Sequence edits in a minibinder against a SOCS box domain-containing protein

The target was a SOCS box domain-containing protein from Nephila pilipes.

Target sequence: MDSDALSKPYREGLVTKERFYLHIQFFRIYFYCRFSSARISMQLIWRAIPDAFITLRELTEAYGSMMSTQELRSLTEFFSDAMGEETIISQPRTLKHLSRVRVRCVMEGNGTLSPETLNKLFVPRDIRSYLRLLE

Starting binder sequence: MSSLKGKNKLTKKNKERVKASAKYFKKFRKENKKDGKFSDKELKFNQAAPINYLSLLFDVSLDEVEKEFKKYL

In silico complex, binder last:
């Protein structure tokens, strides 16, 4: 399979550019799992973005001609395990989570998104920890 | 035979990032020979993913990124 084959679902309009970007980012993380803390990297990404979780159904529809059902299941199980939310993968992201993403987005825009700045926020400790993506 | 289009050429800085990505894949492939966890098909998929990612990120054609990436395999 060449690199052009992987982009076929995006080129054919089966997935948006943003969703394809997310797919290939996570494919790279999955394949790196033996070299680094790929699980932690994936967890942190999921905690930082508002996007709906990646499902087995969407991967099968997009990449089923390129990957076996077993390979796709393994990918999906890895994604779910990193988040610990396999039973709600098809549900919208929680309001608490979306609020975190929004707060961090505003802070990033102001140039104030850093561990030091987050530790100075006048909020309870568990909220500071959550905003730092530690939960 | 359509490929991802891009408006830009690879800058010197972005060529360094393509090189770094290719070296990580090369290391991954070498480690895979030790334990055989991934098939040849899966390794080719793993090669294609970073090339597509960098093409989109830099807004550079897939062909140009792939050509640069392969220099370091």
């Amino acid at each position: 399979m060449d690199s052009d084959a992987l982009s076929k679902p995006y080129r054919e309009g089966l997935v948006t550019k943003e969703r394809f970007y997310l797919h290939i980012q996570f494919f790279r993380i999955y394949f790196y799992c033996r070299f680094s803390s790929a699980r932690i990297s994936m967890q942190l990404i999921w905690r930082a973005i508002p996007d709906a979780f990646i499902t087995l159904r969407e991967l099968t529809e997009a990449y089923g001609s390129m990957m076996s059902t077993q390979e796709l299941r393994s990918l999906t199980e890895f994604f779910s395990d990193a988040m610990g939310e396999e039973t709600i993968i098809s549900q919208p992201r929680t309001l608490k989570h979306l609020s975190r993403v929004r707060v961090r987005c505003v802070m990033e825009g102001n140039g104030t998104l850093s561990p030091e700045t987050l530790n100075k926020l006048f909020v309870p400790r568990d909220i500071r920890s959550y905003l730092r993506l530690l939960e | 035979m359509s490929s991802l289009k891009g408006k830009n050429k690879l800058t010197k800085k972005n060529k360094e990032r393509v090189k770094a990505s290719a070296k990580y894949f090369k290391k991954f492939r070498k480690e895979n020979k030790k334990d055989g966890k991934f098939s040849d098909k899966e390794l080719k998929f793993n090669q294609a993913a970073p090339i597509n990612y960098l093409s989109l990120l830099f807004d550079v054609s897939l062909d140009e990124v792939e050509k640069e990436f392969k220099k370091y395999l």

All structures and binding outcomes are in silico predictions, reflecting a model's assessment of the interface rather than measurements.

Round 1 made the binder edits F25Y and D35S in helix 1, where Phe25 grazed target Tyr32 and Asp35 formed a salt bridge with target Arg34. The pair was predicted to be tolerated, without a gain. Tyr25 remained marginal, Ser35 made no lasting contact, and binder Glu66 lost its hydrogen bond to target Ser3, suggesting that neither polar link was essential. The parent sequence was kept, as in every round without a predicted improvement.

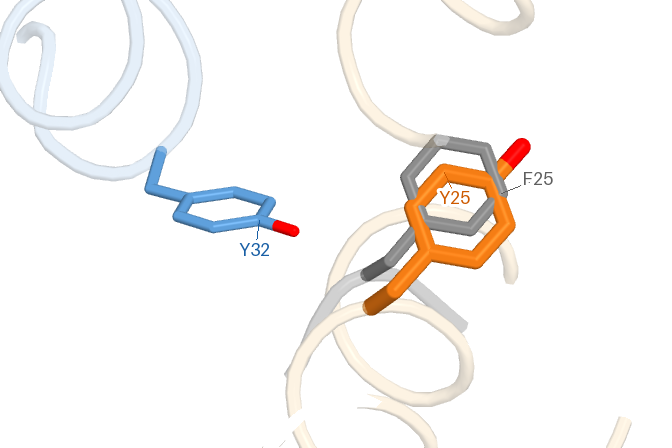
F25Y beside target Tyr32, with the old side chain in gray, the new one in orange and target residues in blue. Dashes in these pictures mark polar contacts in a single prediction; the text follows the consensus of the predictions, so the two can differ.

Round 2 combined F25G with L56R. Phe25 lay at the edge of target Tyr32, while Leu56 in helix 2 rested against target Lys17, Phe20 and Tyr21. The variant was predicted to bind more weakly and could not be placed reliably. Arginine may suit this aromatic, lysine-flanked patch poorly, or glycine may have loosened helix 1.

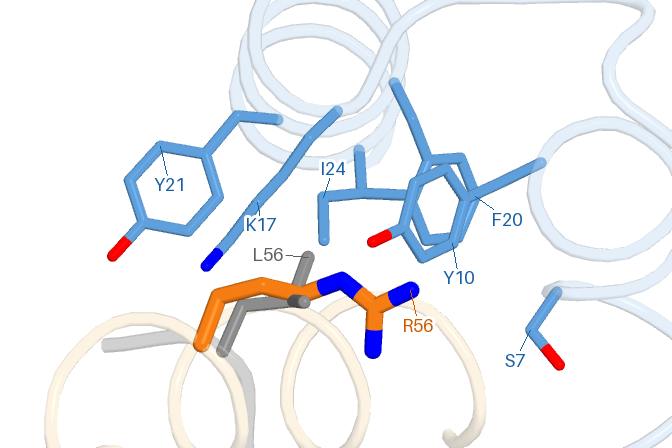
L56R, with the variant laid onto the earlier pose, near target Ser7, Tyr10, Lys17, Phe20, Tyr21 and Ile24.

In round 3, E31K reversed the charge of a helix 1 residue that brushed target Arg34. Predicted binding was essentially unchanged. Lys31 found no steady partner, consistent with a peripheral position, although binder Phe28 and Phe38 left target Phe31 and binder Glu66 lost its hydrogen bond.

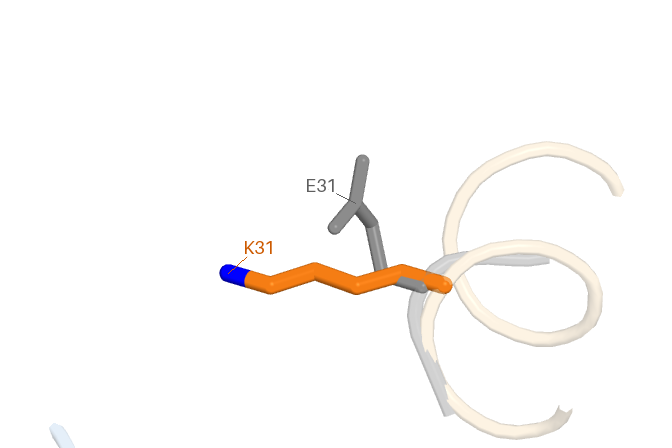
E31K, with the old binder laid onto the new pose and no target residue close enough to draw.

Round 4 introduced S21E in helix 1, where serine lightly touched target Arg28 and Tyr32. The edit was predicted to boost binding and entered the parent sequence. Glu21 formed a salt bridge with target Arg28, so its greater reach and complementary charge probably accounted for the gain, even though binder Arg17 also came near that arginine.

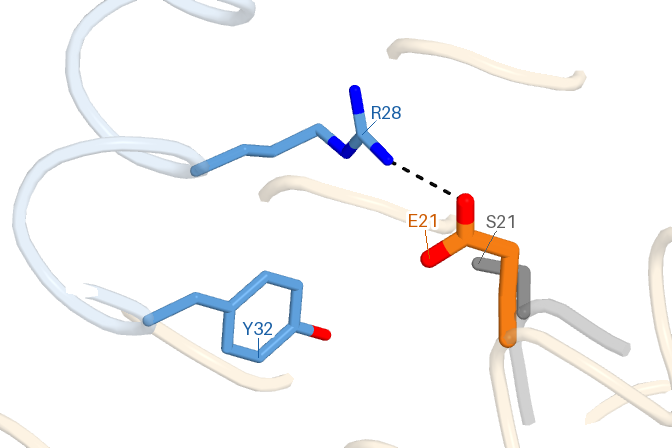
S21E beside target Arg28 and Tyr32.

Round 5 tested A49V in helix 2, where alanine scarcely reached target Leu6, Ile24, Phe27 and Arg28. This variant was predicted to bind more tightly and became the parent sequence. Val49 packed against target Phe27 and Arg28, its extra methyl groups presumably filling a largely nonpolar gap.

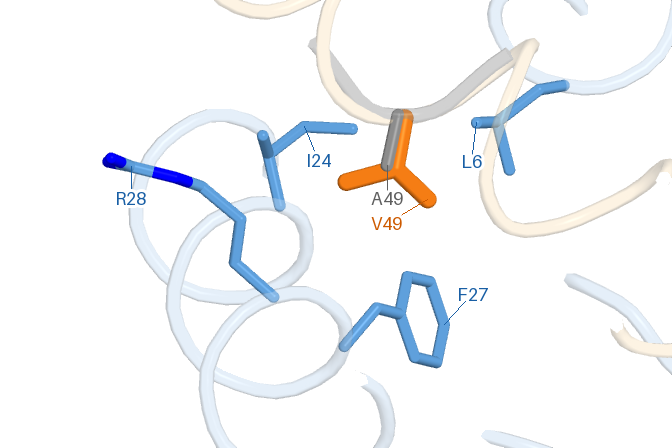
A49V, with the old binder laid onto the new pose, near target Leu6, Ile24, Phe27 and Arg28.

In round 6, F58H replaced a helix 2 residue with no persistent target contact. The edit was expected to neither help nor hurt. His58 also stayed clear of the target, which probably explained the indifference.

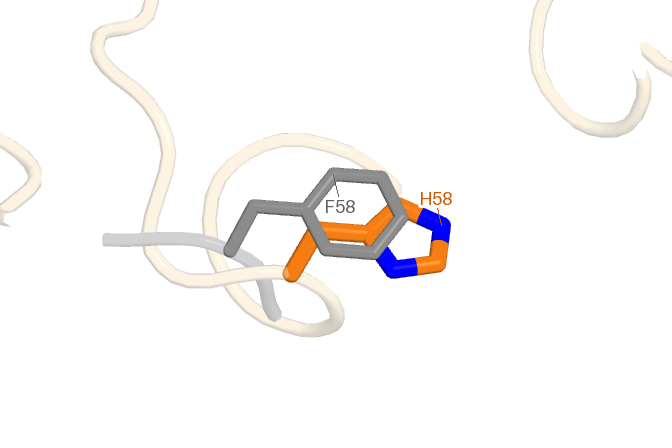
F58H, with no target residue close enough to draw.

Round 7 placed L62K in helix 3, where leucine lay against target Ser3 and Asp4. It was predicted to diminish binding. Lys62 kept both contacts and added a salt bridge to target Asp4, but binder Lys37 and Phe38 lost their packing with target Phe35. An exposed charge pair may have been too little to offset the packing lost elsewhere.

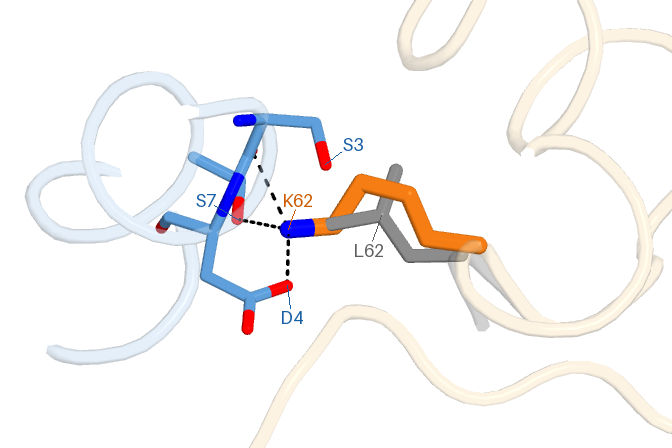
L62K beside target Ser3, Asp4 and Ser7.

Round 8 made A48K in helix 2, where alanine sat against target Ser3 and Leu6. The edit was expected to hurt. Lys48 additionally reached target Asp2, but binder Phe45 parted from target Met1, and binder Lys37 and Phe38 from target Phe35. A long, charged side chain may have disturbed a close fit.

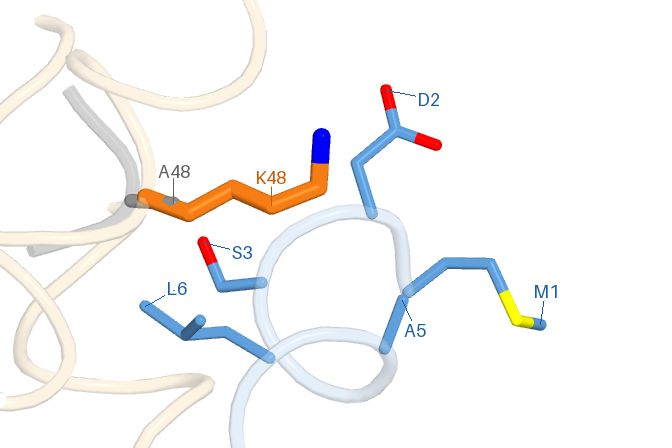
A48K among target Met1, Asp2, Ser3, Ala5 and Leu6.

Round 9 tested F45E in helix 2, where the ring contacted target Met1, Leu6, Phe27, Phe31 and Met67. This was predicted to be severely damaging, and no reliable pose emerged. The likely cause was the cost of placing a carboxylate in a hydrophobic cluster, together with the loss of the ring's packing.

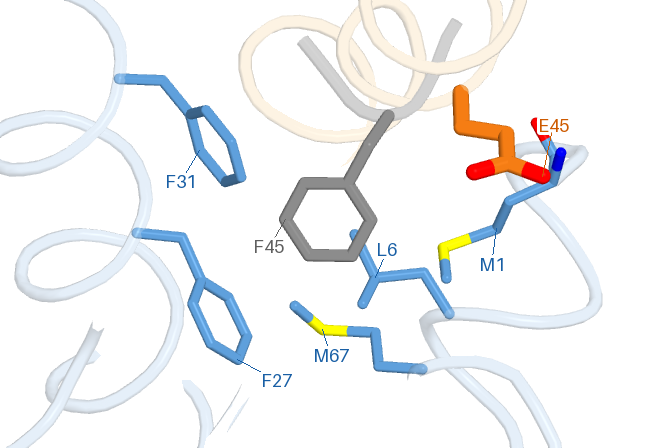
F45E, with the variant laid onto the earlier pose, among target Met1, Leu6, Phe27, Phe31 and Met67.

Round 10 paired E42M with F45I in helix 2. Glu42 touched target Phe31 and formed a salt bridge with target Arg34, while Phe45 occupied the hydrophobic cluster. Together the edits were predicted to be advantageous, and both were carried forward. Met42 lay against target Phe31 and Glu71, and Ile45 against target Phe31, Met66 and Met67. Binder Lys41 also gained a hydrogen bond to the backbone of target Met66. Aliphatic side chains may have fitted better around target Phe31, although neither edit could be credited alone.

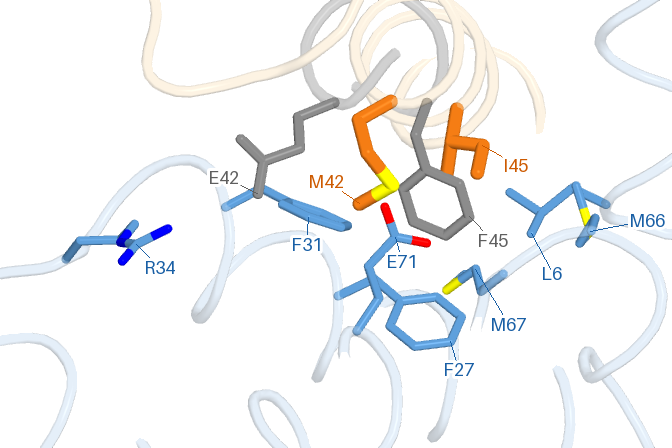
F45I and E42M among target Leu6, Phe27, Phe31, Arg34, Met66, Met67 and Glu71.

Round 11 combined Y24V and I45T. Tyr24 in helix 1 leaned on target Tyr32, and Ile45 on target Phe31, Met66 and Met67. Weaker binding was predicted. Val24 retained its partner, whereas Thr45 kept only target Met67. This fitted a need for nonpolar bulk at position 45, though Y24V may have contributed.

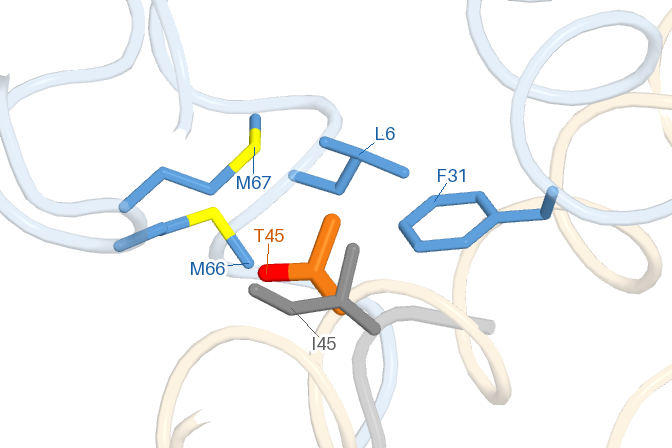
I45T near target Leu6, Phe31, Met66 and Met67.

Round 12 introduced F38V and K44R. Loop residue Phe38 contacted target Phe31, while Lys44 in helix 2 had no steady partner. The pair was predicted to diminish binding. Neither new residue engaged the target, and binder Leu56 lost contact with target Lys17. Removal of the aromatic packing was a plausible cause, but was not tested separately.

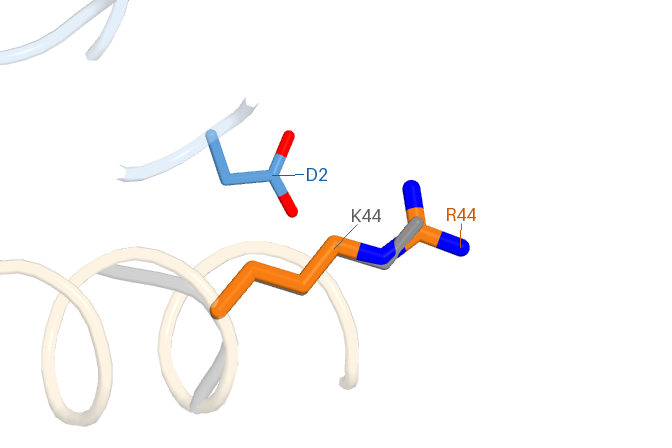
K44R near target Asp2.

In round 13, M42G and V49A were made together. Met42 had packed against target Phe31 and Glu71, and Val49 against target Leu6, Phe27, Arg28 and Phe31. The variant was predicted to bind far more weakly. Gly42 and Ala49 only skimmed the target. Lost packing at position 49 probably mattered, in line with round 5, and glycine may also have destabilized helix 2.

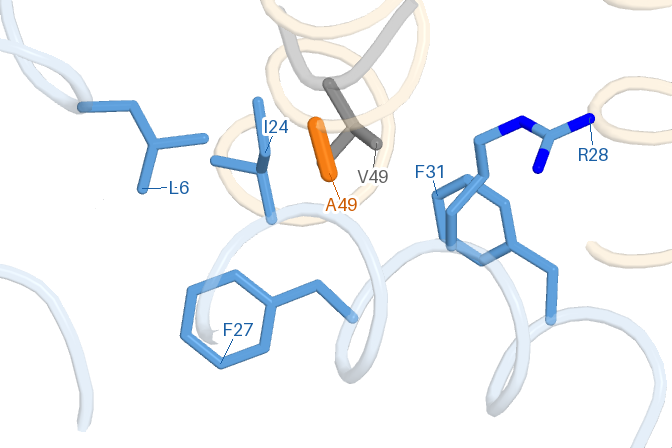
V49A among target Leu6, Ile24, Phe27, Arg28 and Phe31.

Round 14 tested S3W in the binder's N-terminal loop, where serine grazed target Arg11. The edit was expected to hurt. Trp3 made no stable contact, and binder Phe25 gained packing with target Tyr32. These contacts did not explain the decline.

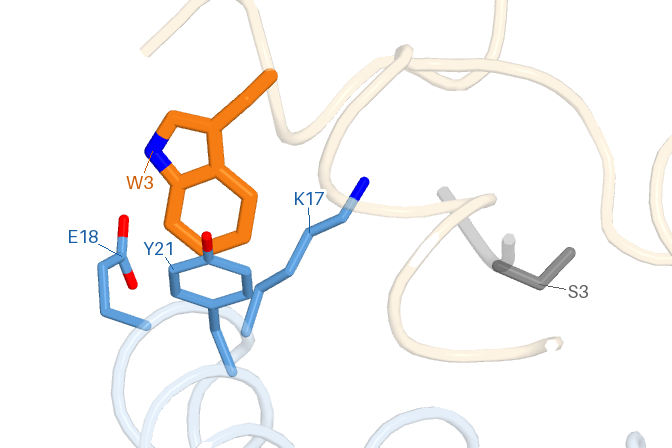
S3W, with the old binder laid onto the new pose, near target Lys17, Glu18 and Tyr21.

Round 15 made N52D in helix 2, where asparagine hydrogen-bonded to the backbone of target Ser3 and touched target Leu6, Phe20 and Ile24. The edit was predicted to be highly damaging. Asp52 bonded to the backbone of target Leu6 instead, and binder Ala48 and Leu62 lost contact with target Ser3. Aspartate lacks the amide's hydrogen-bond donor, and its charge was probably costly in these nonpolar surroundings.

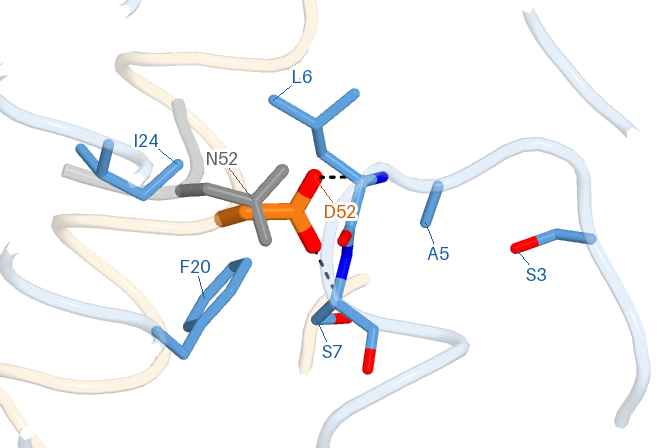
N52D among target Ser3, Ala5, Leu6, Ser7, Phe20 and Ile24.

Round 16 combined Y24R in helix 1 with P50I in helix 2, both at residues resting on target Tyr32. The pair was expected to help and joined the parent sequence. Arg24 kept that contact but approached the like-charged target Arg28, while Ile50 only brushed target Tyr32. These local contacts did not explain the gain. A wider adjustment may have: despite some lost packing, binder Phe28 and Phe38 gained contacts with target Phe31 and Tyr30, respectively, and binder Lys41 formed a salt bridge with target Glu71.

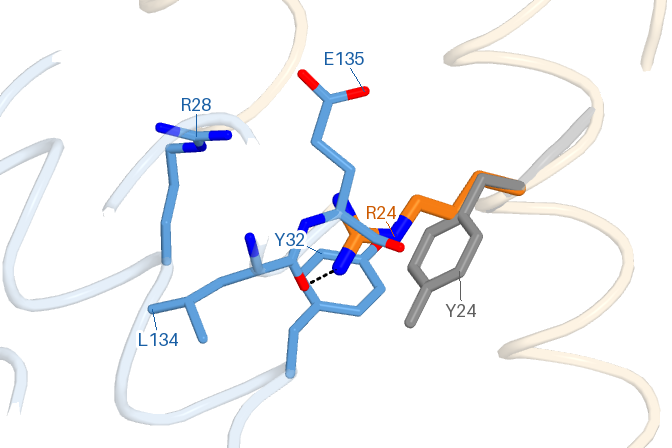
Y24R, with the old binder laid onto the new pose, near target Arg28, Tyr32, Leu134 and Glu135.

Round 17 tested I50T, where isoleucine made glancing contact with target Tyr32. The edit was predicted to be tolerated but brought no gain and was not retained. Thr50 lightly touched target Arg28 and Tyr32, suggesting that a large hydrophobic side chain was unnecessary here.

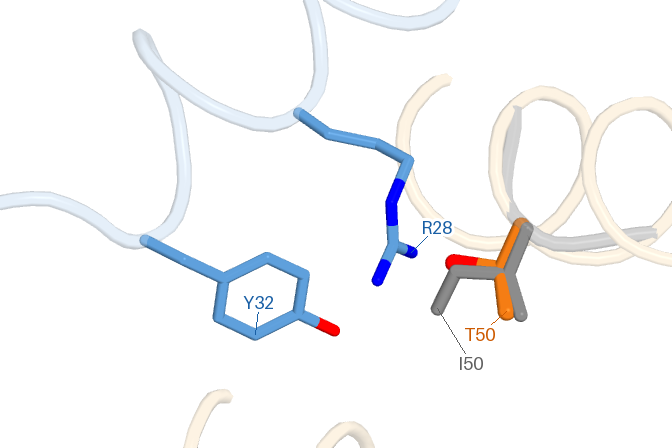
I50T beside target Arg28 and Tyr32.

The best design came from round 16 and carried S21E, Y24R, E42M, F45I, A49V and P50I. It was predicted to bind far more tightly than the starting binder, with a confidently modelled interface.

Final binder sequence: MSSLKGKNKLTKKNKERVKAEAKRFKKFRKENKKDGKFSDKMLKINQAVIINYLSLLFDVSLDEVEKEFKKYL

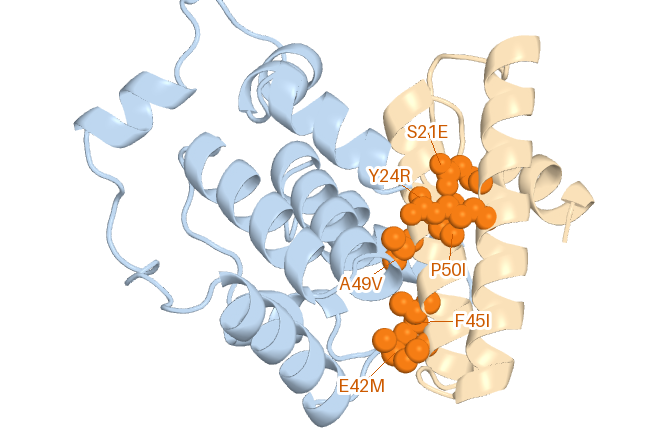
The final complex, with the target in pale blue, the binder in pale orange and side chains that differ from the start as orange spheres.

Overall, the predictions favored a binder whose helix 2 packed closely against the target's hydrophobic surface of Leu6, Phe20, Tyr21, Phe27, Phe31 and Met67. On the binder, this meant valine rather than alanine at 49, sizeable nonpolar residues at 42 and 45, a small residue at 48 and a neutral amide at 52. Binder Tyr53 packed alongside but was never varied, and support for keeping Phe38 and Leu56 came only from paired edits. At the rim, glutamate was favored at 21, although its salt bridge to target Arg28 was absent from the final model, and Arg24 was favored together with isoleucine or threonine at 50. The predictions argued most strongly against acidic residues at 45 or 52 and against shrinking 42 and 49 together. They also disfavored tryptophan at binder position 3 and lysine at 48 or 62, even where lysine added a salt bridge.